Scientist: Let's start with the design as it stands. The target is a bacterial ribosomal subunit interface protein, and the binder is a 73-residue minibinder.
Target sequence: MAEIKKTKTVKAKKEPVKSLPTNVIAKNLTDWEKKQFTDYLLKKETRIARLVKHFSEDSVLLTASIEKFEKHTAYKVVLKLAIPSETIIADESAHAITKGLDDTTDRLIAQLKKHMDKLKKK
Starting design: SEREQEIESILNAIRIIIRFFPNLREVMREEAELREQGGDEERERELEERRRFFINVLPELIAELGERLRELQ

A model of the two together, with the target as the first chain:
Amino acid sequence: MAEIKKTKTVKAKKEPVKSLPTNVIAKNLTDWEKKQFTDYLLKKETRIARLVKHFSEDSVLLTASIEKFEKHTAYKVVLKLAIPSETIIADESAHAITKGLDDTTDRLIAQLKKHMDKLKKK
Amino acid sequence: SEREQEIESILNAIRIIIRFFPNLREVMREEAELREQGGDEERERELEERRRFFINVLPELIAELGERLRELQ
């Protein structure tokens, strides 16, 4: 008996790595800083996606914005989450990209949970 | 490069827009069907909220893309 070779069809398929539709806007960042932001943002997208998974993927949009201000090396991070019932916005400034994302995400999620609790009562 | 990463970001936003337009059409079609049937106010409210989502989001995305494209060389 000939050993059956794995007849794997190589599929040129690009899987989305993001769990929710995300639009990223970066201003005054280097390529390295943009990569830091987008890589760390993926973790936050996962947290947010769990909280909105009962909506269709095509009825939510996260817009993640970051702008670097040269004086004092500060980053302003804005997260804007659009869902069918509301748009929720949070922003924070920090001296590190990851801290800015952490703080802004925590604020956004707190607002989102409060909003979702109201929707359940309706 | 910065230019190449910006182009990829723009293409991603375009892909989102392309996904959202057919979904808006489907919401509008379902709204029309419910109007003819009548009697399901909760579903009608859900569909109105979804239509509002697209109407709020799509013009903002498109305007932003126009601005980002003008800034590219």
How does it sit?

Colleague: Two binder helices lie against the target. Helix 1 uses Ile16 and Phe20 against the target's Pro21 and Leu61, while Asn12 hydrogen bonds to the backbone of Thr22. In helix 2, Phe53 covers Ser59, Val60, Leu61, Ala82 and Ile83. Around that greasy center are polar contacts: binder Arg19 pairs with target Glu57 and Asp58, Glu60 with Lys80, and Glu64 and Arg68 reach Asn23 and the backbone of Val24. Keep in mind that all of this, structures and outcomes alike, is computed; no assay stands behind it.

Scientist: Phe54, in helix 2, rests on the target's Asp58. Assuming the F54Y variant were built, would it beat the starting design at binding the target?

Colleague: Most likely, yes; the prediction is plainly better, so F54Y is carried forward. Phe54 only packs against Asp58, whereas Tyr54 hydrogen bonds to that residue's backbone. My inference is that the ring stays useful and the added hydroxyl satisfies a polar spot. Binder Glu6 also gains a salt bridge with Lys34, though Asn23 and Arg50 lose hydrogen bonds to Asp58 and Ser59.

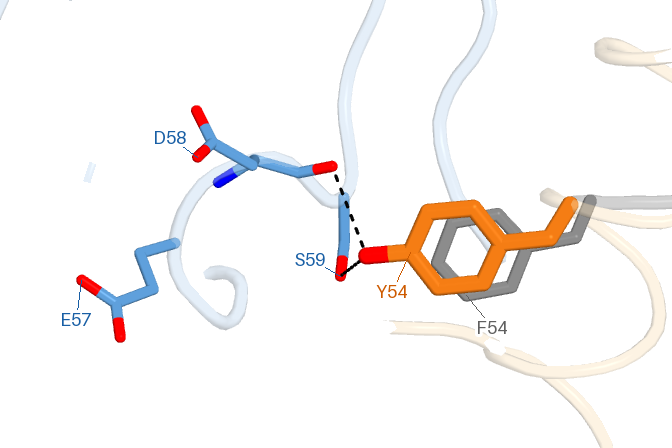
Close-up of F54Y, with the old side chain in gray, the new one in orange and target residues Glu57, Asp58 and Ser59 in blue. These views use one predicted model apiece and draw its polar contacts as dashes; the description keeps to bonds found in a majority of the models.

Scientist: Next, a double variant in helix 2: E49D, beside the target's Pro84, and F53P, in the greasy center. Does it lose or gain affinity relative to the best design so far?

Colleague: It is predicted to lose affinity, by a wide margin, so the best design stays as it is. Glu49 packs on Pro84 and Phe53 on five target residues, but the variant has no pose reliable enough to read new contacts from. Proline tends to disrupt helices and lacks phenylalanine's aromatic ring, so F53P is the natural suspect, but the pair can't be separated here.

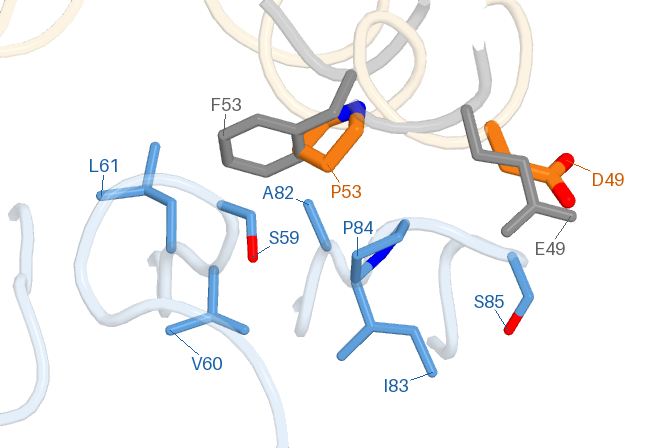
Close-up of F53P and E49D, with target residues Ser59, Val60, Leu61, Ala82, Ile83, Pro84 and Ser85.

Scientist: Back to position 54, where Tyr54 now bonds to the backbone of Asp58. What's Y54L likely to do to binding?

Colleague: Likely diminish it, and severely; the edit is dropped. Leu54 only grazes Asp58, and the hydrogen bond is gone. Arg19 and Asn23 pick up polar contacts with Glu57 and Asp58, yet the prediction still falls far short. Leucine is greasy but has neither an aromatic ring nor a hydroxyl, which probably explains the poor fit.

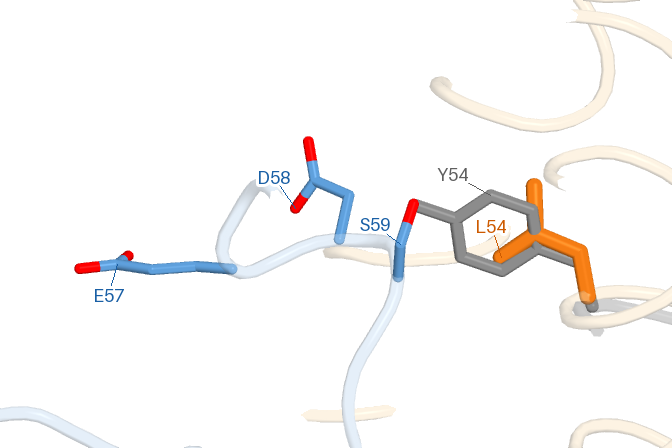
Close-up of Y54L, with target residues Glu57, Asp58 and Ser59.

Scientist: Further along helix 2, Glu64 hydrogen bonds to the target's Asn23 and packs on Ile25. Predict the consequence of E64K for target engagement.

Colleague: Probably weaker engagement, so Glu64 stays. Lys64 still packs on Ile25 but no longer hydrogen bonds to Asn23. The edit also swaps a negative charge for a positive one on a target site that already carries lysines, which may add to the cost.

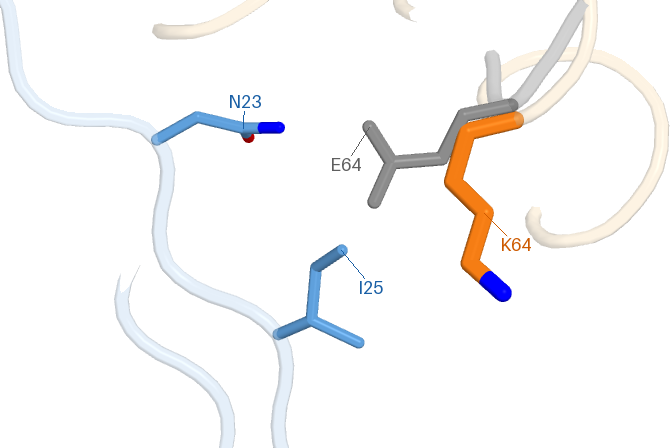
Close-up of E64K, with target residues Asn23 and Ile25.

Scientist: Now a milder edit at that position, E64Q, together with L61M. Leu61 of the binder packs on the target's Asn23 and Leu61. If this variant were built, would it beat the best design so far?

Colleague: Probably not; the two are predicted to come out about even, and the best design stays. Met61 keeps both of leucine's contacts, as one greasy side chain replacing another might. Gln64 loses the hydrogen bond and touches Asn23 and Ile25 only lightly. So that bond's loss need not be costly, which makes the positive charge a likelier problem in E64K.

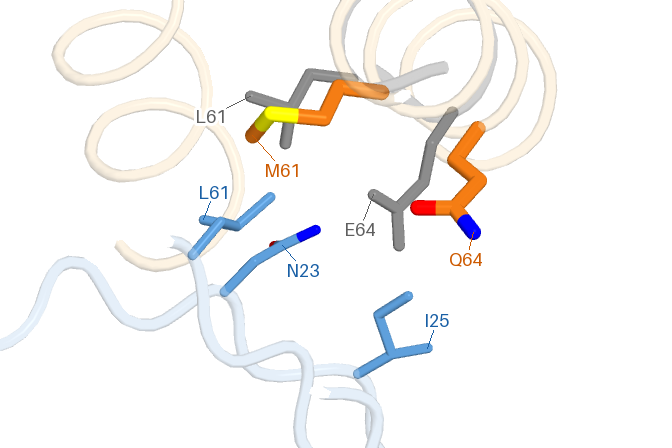
Close-up of L61M and E64Q, with target residues Asn23, Ile25 and Leu61.

Scientist: Here Y54L returns, paired with E46Q, also in helix 2. Glu46 has no steady contact with the target. Does the variant lose or gain affinity?

Colleague: It loses affinity in the prediction, again by a lot, and isn't kept. Gln46 is as detached from the target as Glu46 was, while Leu54 once more gives up tyrosine's hydrogen bond and barely meets Asp58. Since Y54L alone does similar damage, the loss of tyrosine is the likely reason.

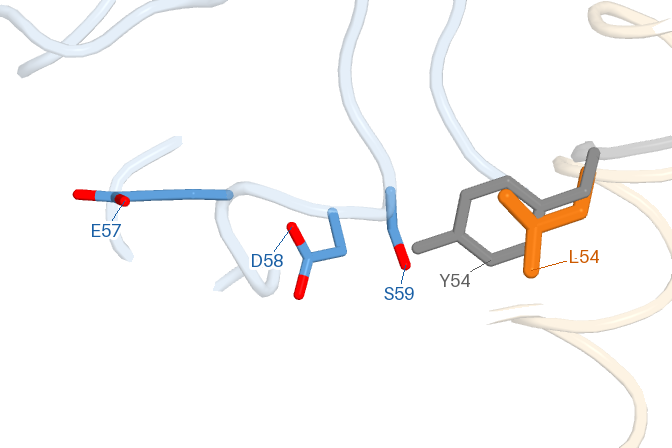
Close-up of Y54L, with target residues Glu57, Asp58 and Ser59.

Scientist: What's E2I plus E64Y likely to do to binding? Glu2, near the start of helix 1, has its backbone bonded to the target's Asp31 and its acidic side chain close by.

Colleague: Likely nothing much; it's predicted about level, so neither edit is carried forward. Ile2 removes the clash of like charges but also loses the backbone bond, and only skims Asp31. Tyr64 packs on Asn23 and Ile25 without glutamate's hydrogen bond. Gains and losses may cancel, though the pair hides each edit's share.

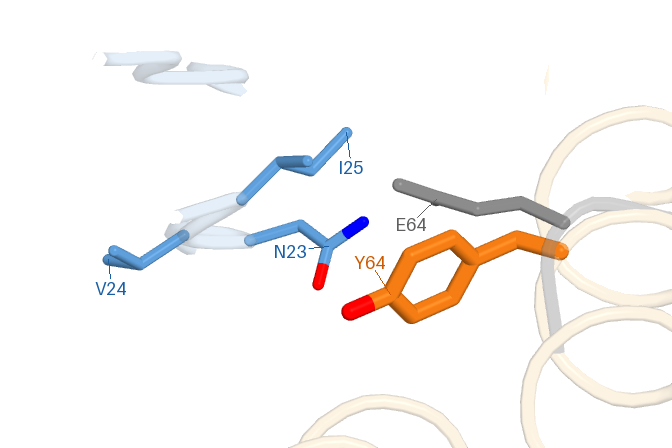
Close-up of E64Y, with target residues Asn23, Val24 and Ile25.

Scientist: Gln5, in helix 1, packs on the target's Asp31; Ala63, in helix 2, has no steady contact. Predict the consequence of Q5S with A63Q.

Colleague: Probably stronger engagement, a plain improvement, so both edits join the best design so far. Ser5 bonds to the target's Lys34 through its backbone and its side chain, and Ser9 shifts its hydrogen bond from the backbone of Val24 to Lys34. A small polar residue seems to suit this spot beside a lysine. Gln63 still touches nothing steadily, but its contribution isn't isolated.

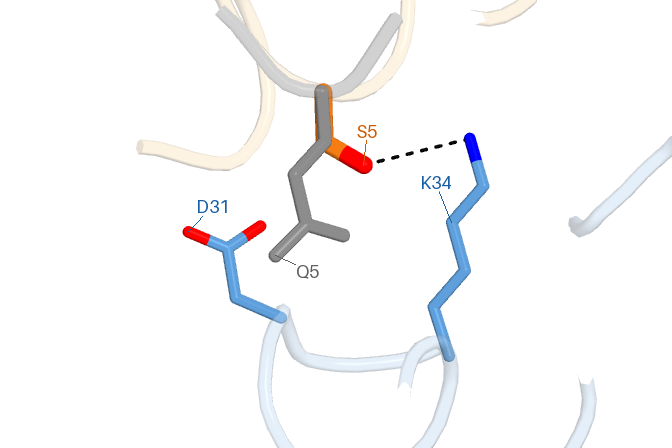
Close-up of Q5S, with target residues Asp31 and Lys34.

Scientist: Next come F20N in helix 1 and E49Q in helix 2. Phe20 packs on the target's Pro21, Asp58 and Leu61. Would this variant beat the best design so far?

Colleague: Probably not; it is expected to fall far short, and the best design is unchanged. No trustworthy pose emerges, so the new contacts are unknown. Putting a polar side chain where an aromatic one covers proline and leucine is a plausible cause, but E49Q came along too.

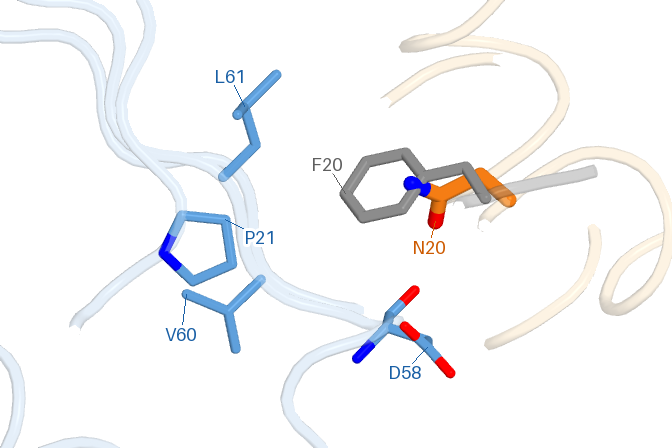
Close-up of F20N, with target residues Pro21, Asp58, Val60 and Leu61.

Scientist: Glu6 in helix 1 pairs with the target's Lys34, and Arg68 in helix 2 hydrogen bonds to Asn23 and the backbone of Val24. Does E6L with R68Y lose or gain affinity?

Colleague: It is predicted to lose affinity, so both original residues stay. Leu6 has no steady target contact, and Tyr68 just brushes Val24 and Ile25. Leucine can't form a salt bridge with lysine, and the arginine's hydrogen bonds vanish as well. Which loss matters more can't be told from this pair.

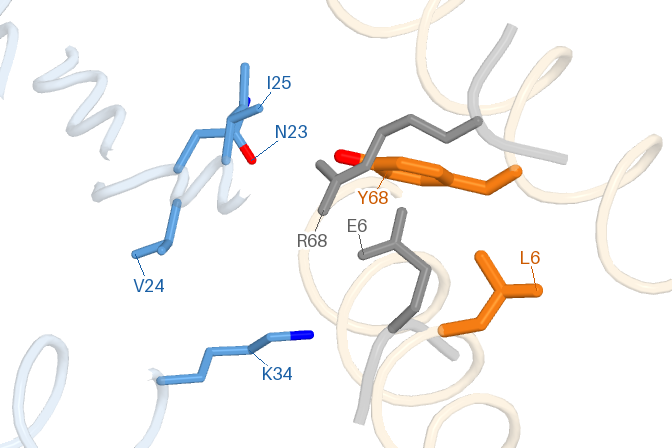
Close-up of R68Y and E6L, with target residues Asn23, Val24, Ile25 and Lys34.

Scientist: What's S1T with E49R likely to do? Ser1 sits in the loop before helix 1, its backbone bonded to the target's Asp31.

Colleague: Likely nothing; the prediction is about even, and the best design carries on unchanged. Thr1 keeps the backbone bond to Asp31, and Arg49 packs on Pro84 just as Glu49 did. With the contacts preserved, a level result makes sense.

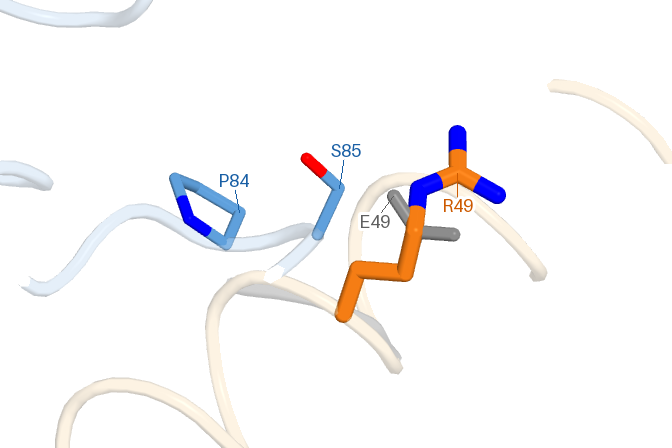
Close-up of E49R, with target residues Pro84 and Ser85.

Scientist: Now E6I with R50Y. Arg50, in helix 2, hydrogen bonds to the target's Ser56 and packs on it. Predict the consequence for engagement.

Colleague: Probably no real change, so the variant isn't adopted. Ile6 loses the salt bridge with Lys34, and the hydrogen bonds from Glu64 and Arg68 disappear. Against that, Tyr50 packs on Ser59 and Pro84. That aromatic contact may offset the polar losses, but the pair doesn't prove it.

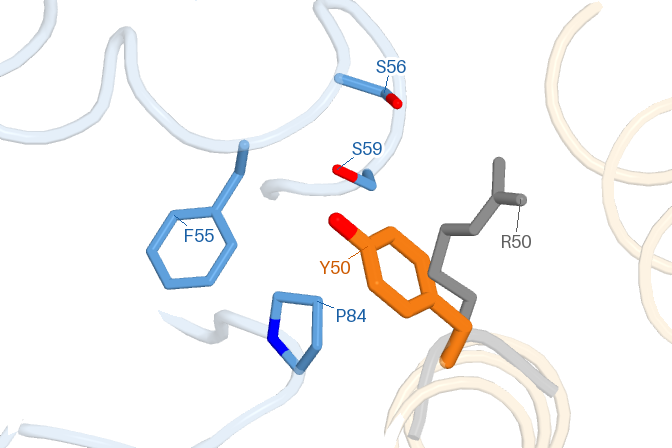
Close-up of R50Y, with target residues Phe55, Ser56, Ser59 and Pro84.

Scientist: Two helix 1 edits next: N12H, where asparagine bonds to the backbone of the target's Thr22, and F20V. Would that variant beat the best design so far?

Colleague: Probably not; it is predicted to be far worse and is set aside. Again there's no dependable pose to interpret. Valine is greasy but smaller than phenylalanine and not aromatic, so it may cover Pro21 and Leu61 poorly. N12H could be at fault as well.

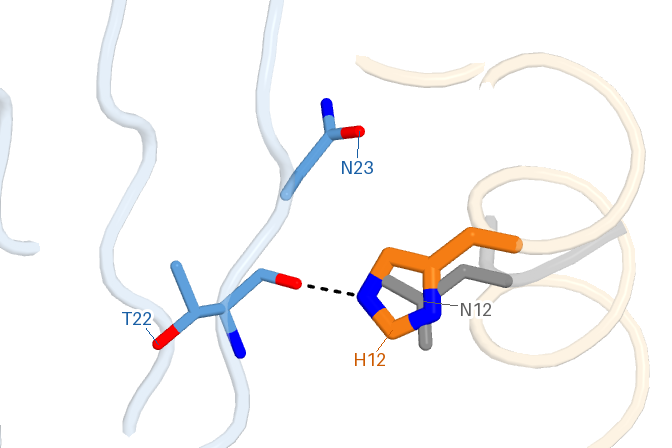
Close-up of N12H, with target residues Thr22 and Asn23.

Scientist: Position 6 by itself, then: does E6M lose or gain affinity?

Colleague: It loses affinity in the prediction, so Glu6 remains. Met6 makes no steady target contact, the salt bridge with Lys34 goes, and Ser9 also drops its hydrogen bond to that lysine. An uncharged side chain can't replace glutamate's charge pairing, the probable reason here.

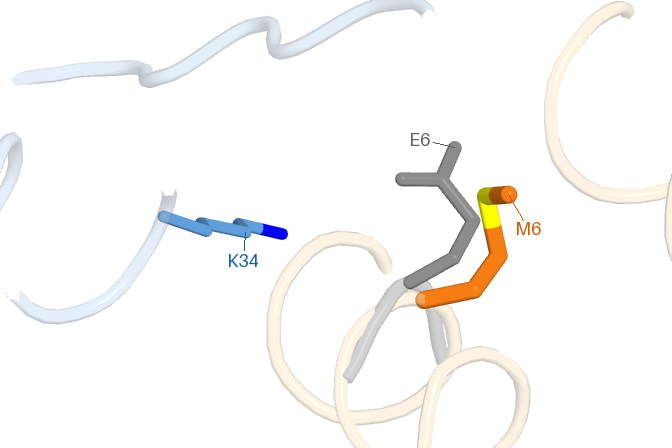
Close-up of E6M, with target residue Lys34.

Scientist: Ile16, in the middle of helix 1, packs on the target's Asn23 and Leu61. What's I16N likely to do to binding?

Colleague: Likely diminish it sharply, so isoleucine is retained. Asn16 does gain a hydrogen bond to the backbone of Thr22, but loses the packing. A polar side chain is probably a poor trade for a greasy one beside Leu61.

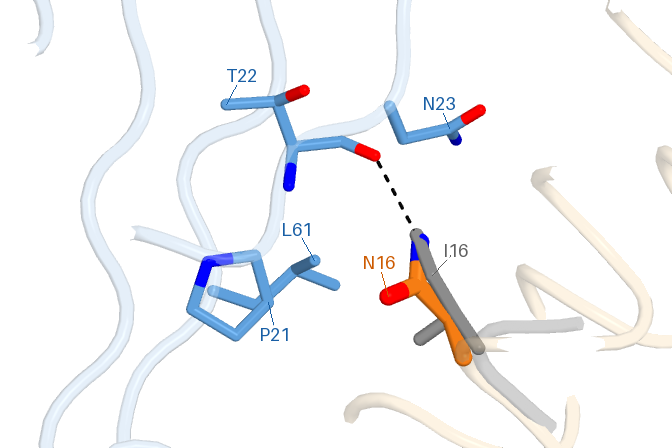
Close-up of I16N, with target residues Pro21, Thr22, Asn23 and Leu61.

Scientist: Predict the consequence of S1W with R68N.

Colleague: Probably weaker engagement; neither edit is kept. Trp1 loses the backbone bond and hardly meets Asp31, while Asn68 holds nothing steadily. Asparagine is shorter than arginine and uncharged, which may leave it out of reach, but the two edits can't be judged separately.

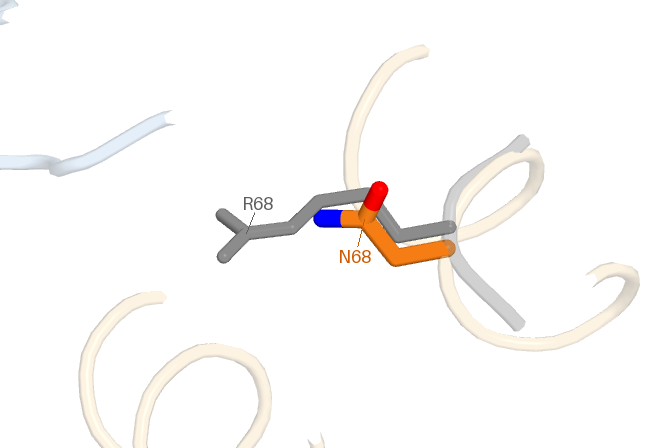
Close-up of R68N, with the old binder laid onto the new pose and no target residue close enough to be drawn.

Scientist: And E49L with L65V, both in helix 2? Leu65 has no steady target contact. Would this one beat the best design so far?

Colleague: Most likely, yes; it is predicted to be plainly better, and both edits are carried forward. Leu49 packs on Pro84 as Glu49 did, and Val65 remains without steady contact, so the contacts don't really explain the gain. A greasy side chain may simply suit proline better than a charged one.

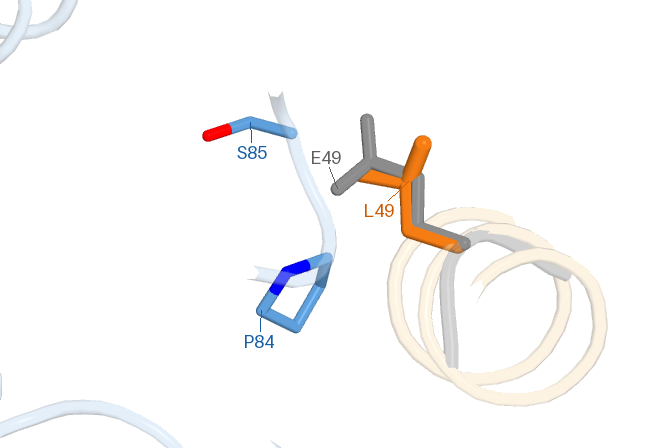
Close-up of E49L, with target residues Pro84 and Ser85.

Scientist: So which design ends up on top?

Colleague: This one, carrying F54Y, Q5S, A63Q, E49L and L65V, and predicted to be far better than the start.
Final design: SERESEIESILNAIRIIIRFFPNLREVMREEAELREQGGDEERERELELRRRFYINVLPELIQEVGERLRELQ

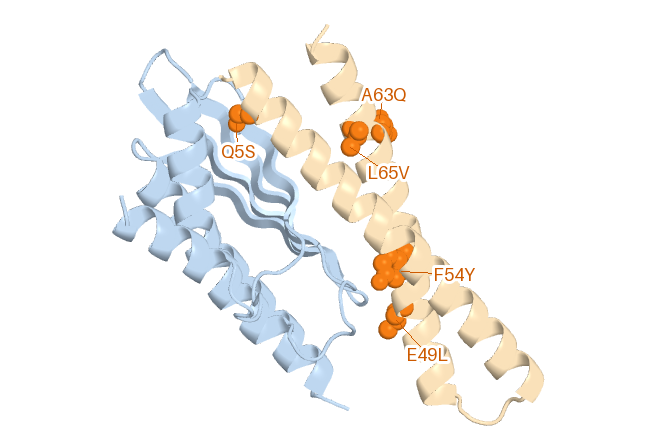
The whole final complex, with the target in pale blue, the binder in pale orange and the side chains that differ from the start as orange spheres.

Scientist: What does this target want from a binder?

Colleague: The predictions favor a greasy center with selective polar contacts around it. Ile16 should stay greasy, since asparagine alone costs a lot. Phe20 and Phe53 look like aromatic anchors: every variant that replaces either fares far worse, though always with a second edit present. Position 54 wants tyrosine, which beats phenylalanine, while leucine fails badly.

At the edges, serine at 5 looks favorable beside Lys34, and leucine at 49 beside Pro84, although each arrived with a partner. Position 6 leans toward glutamate: methionine alone is worse, yet isoleucine breaks even alongside R50Y, and the final model no longer shows glutamate's salt bridge. Arg68 seems worth keeping, since both variants that replace it are worse, again in pairs. Position 64 is more forgiving, with glutamine and tyrosine about level in pairs, but lysine is best avoided.

So avoid polar replacements in the greasy center, proline within the contacting helix, and added positive charge near Asn23 and Ile25.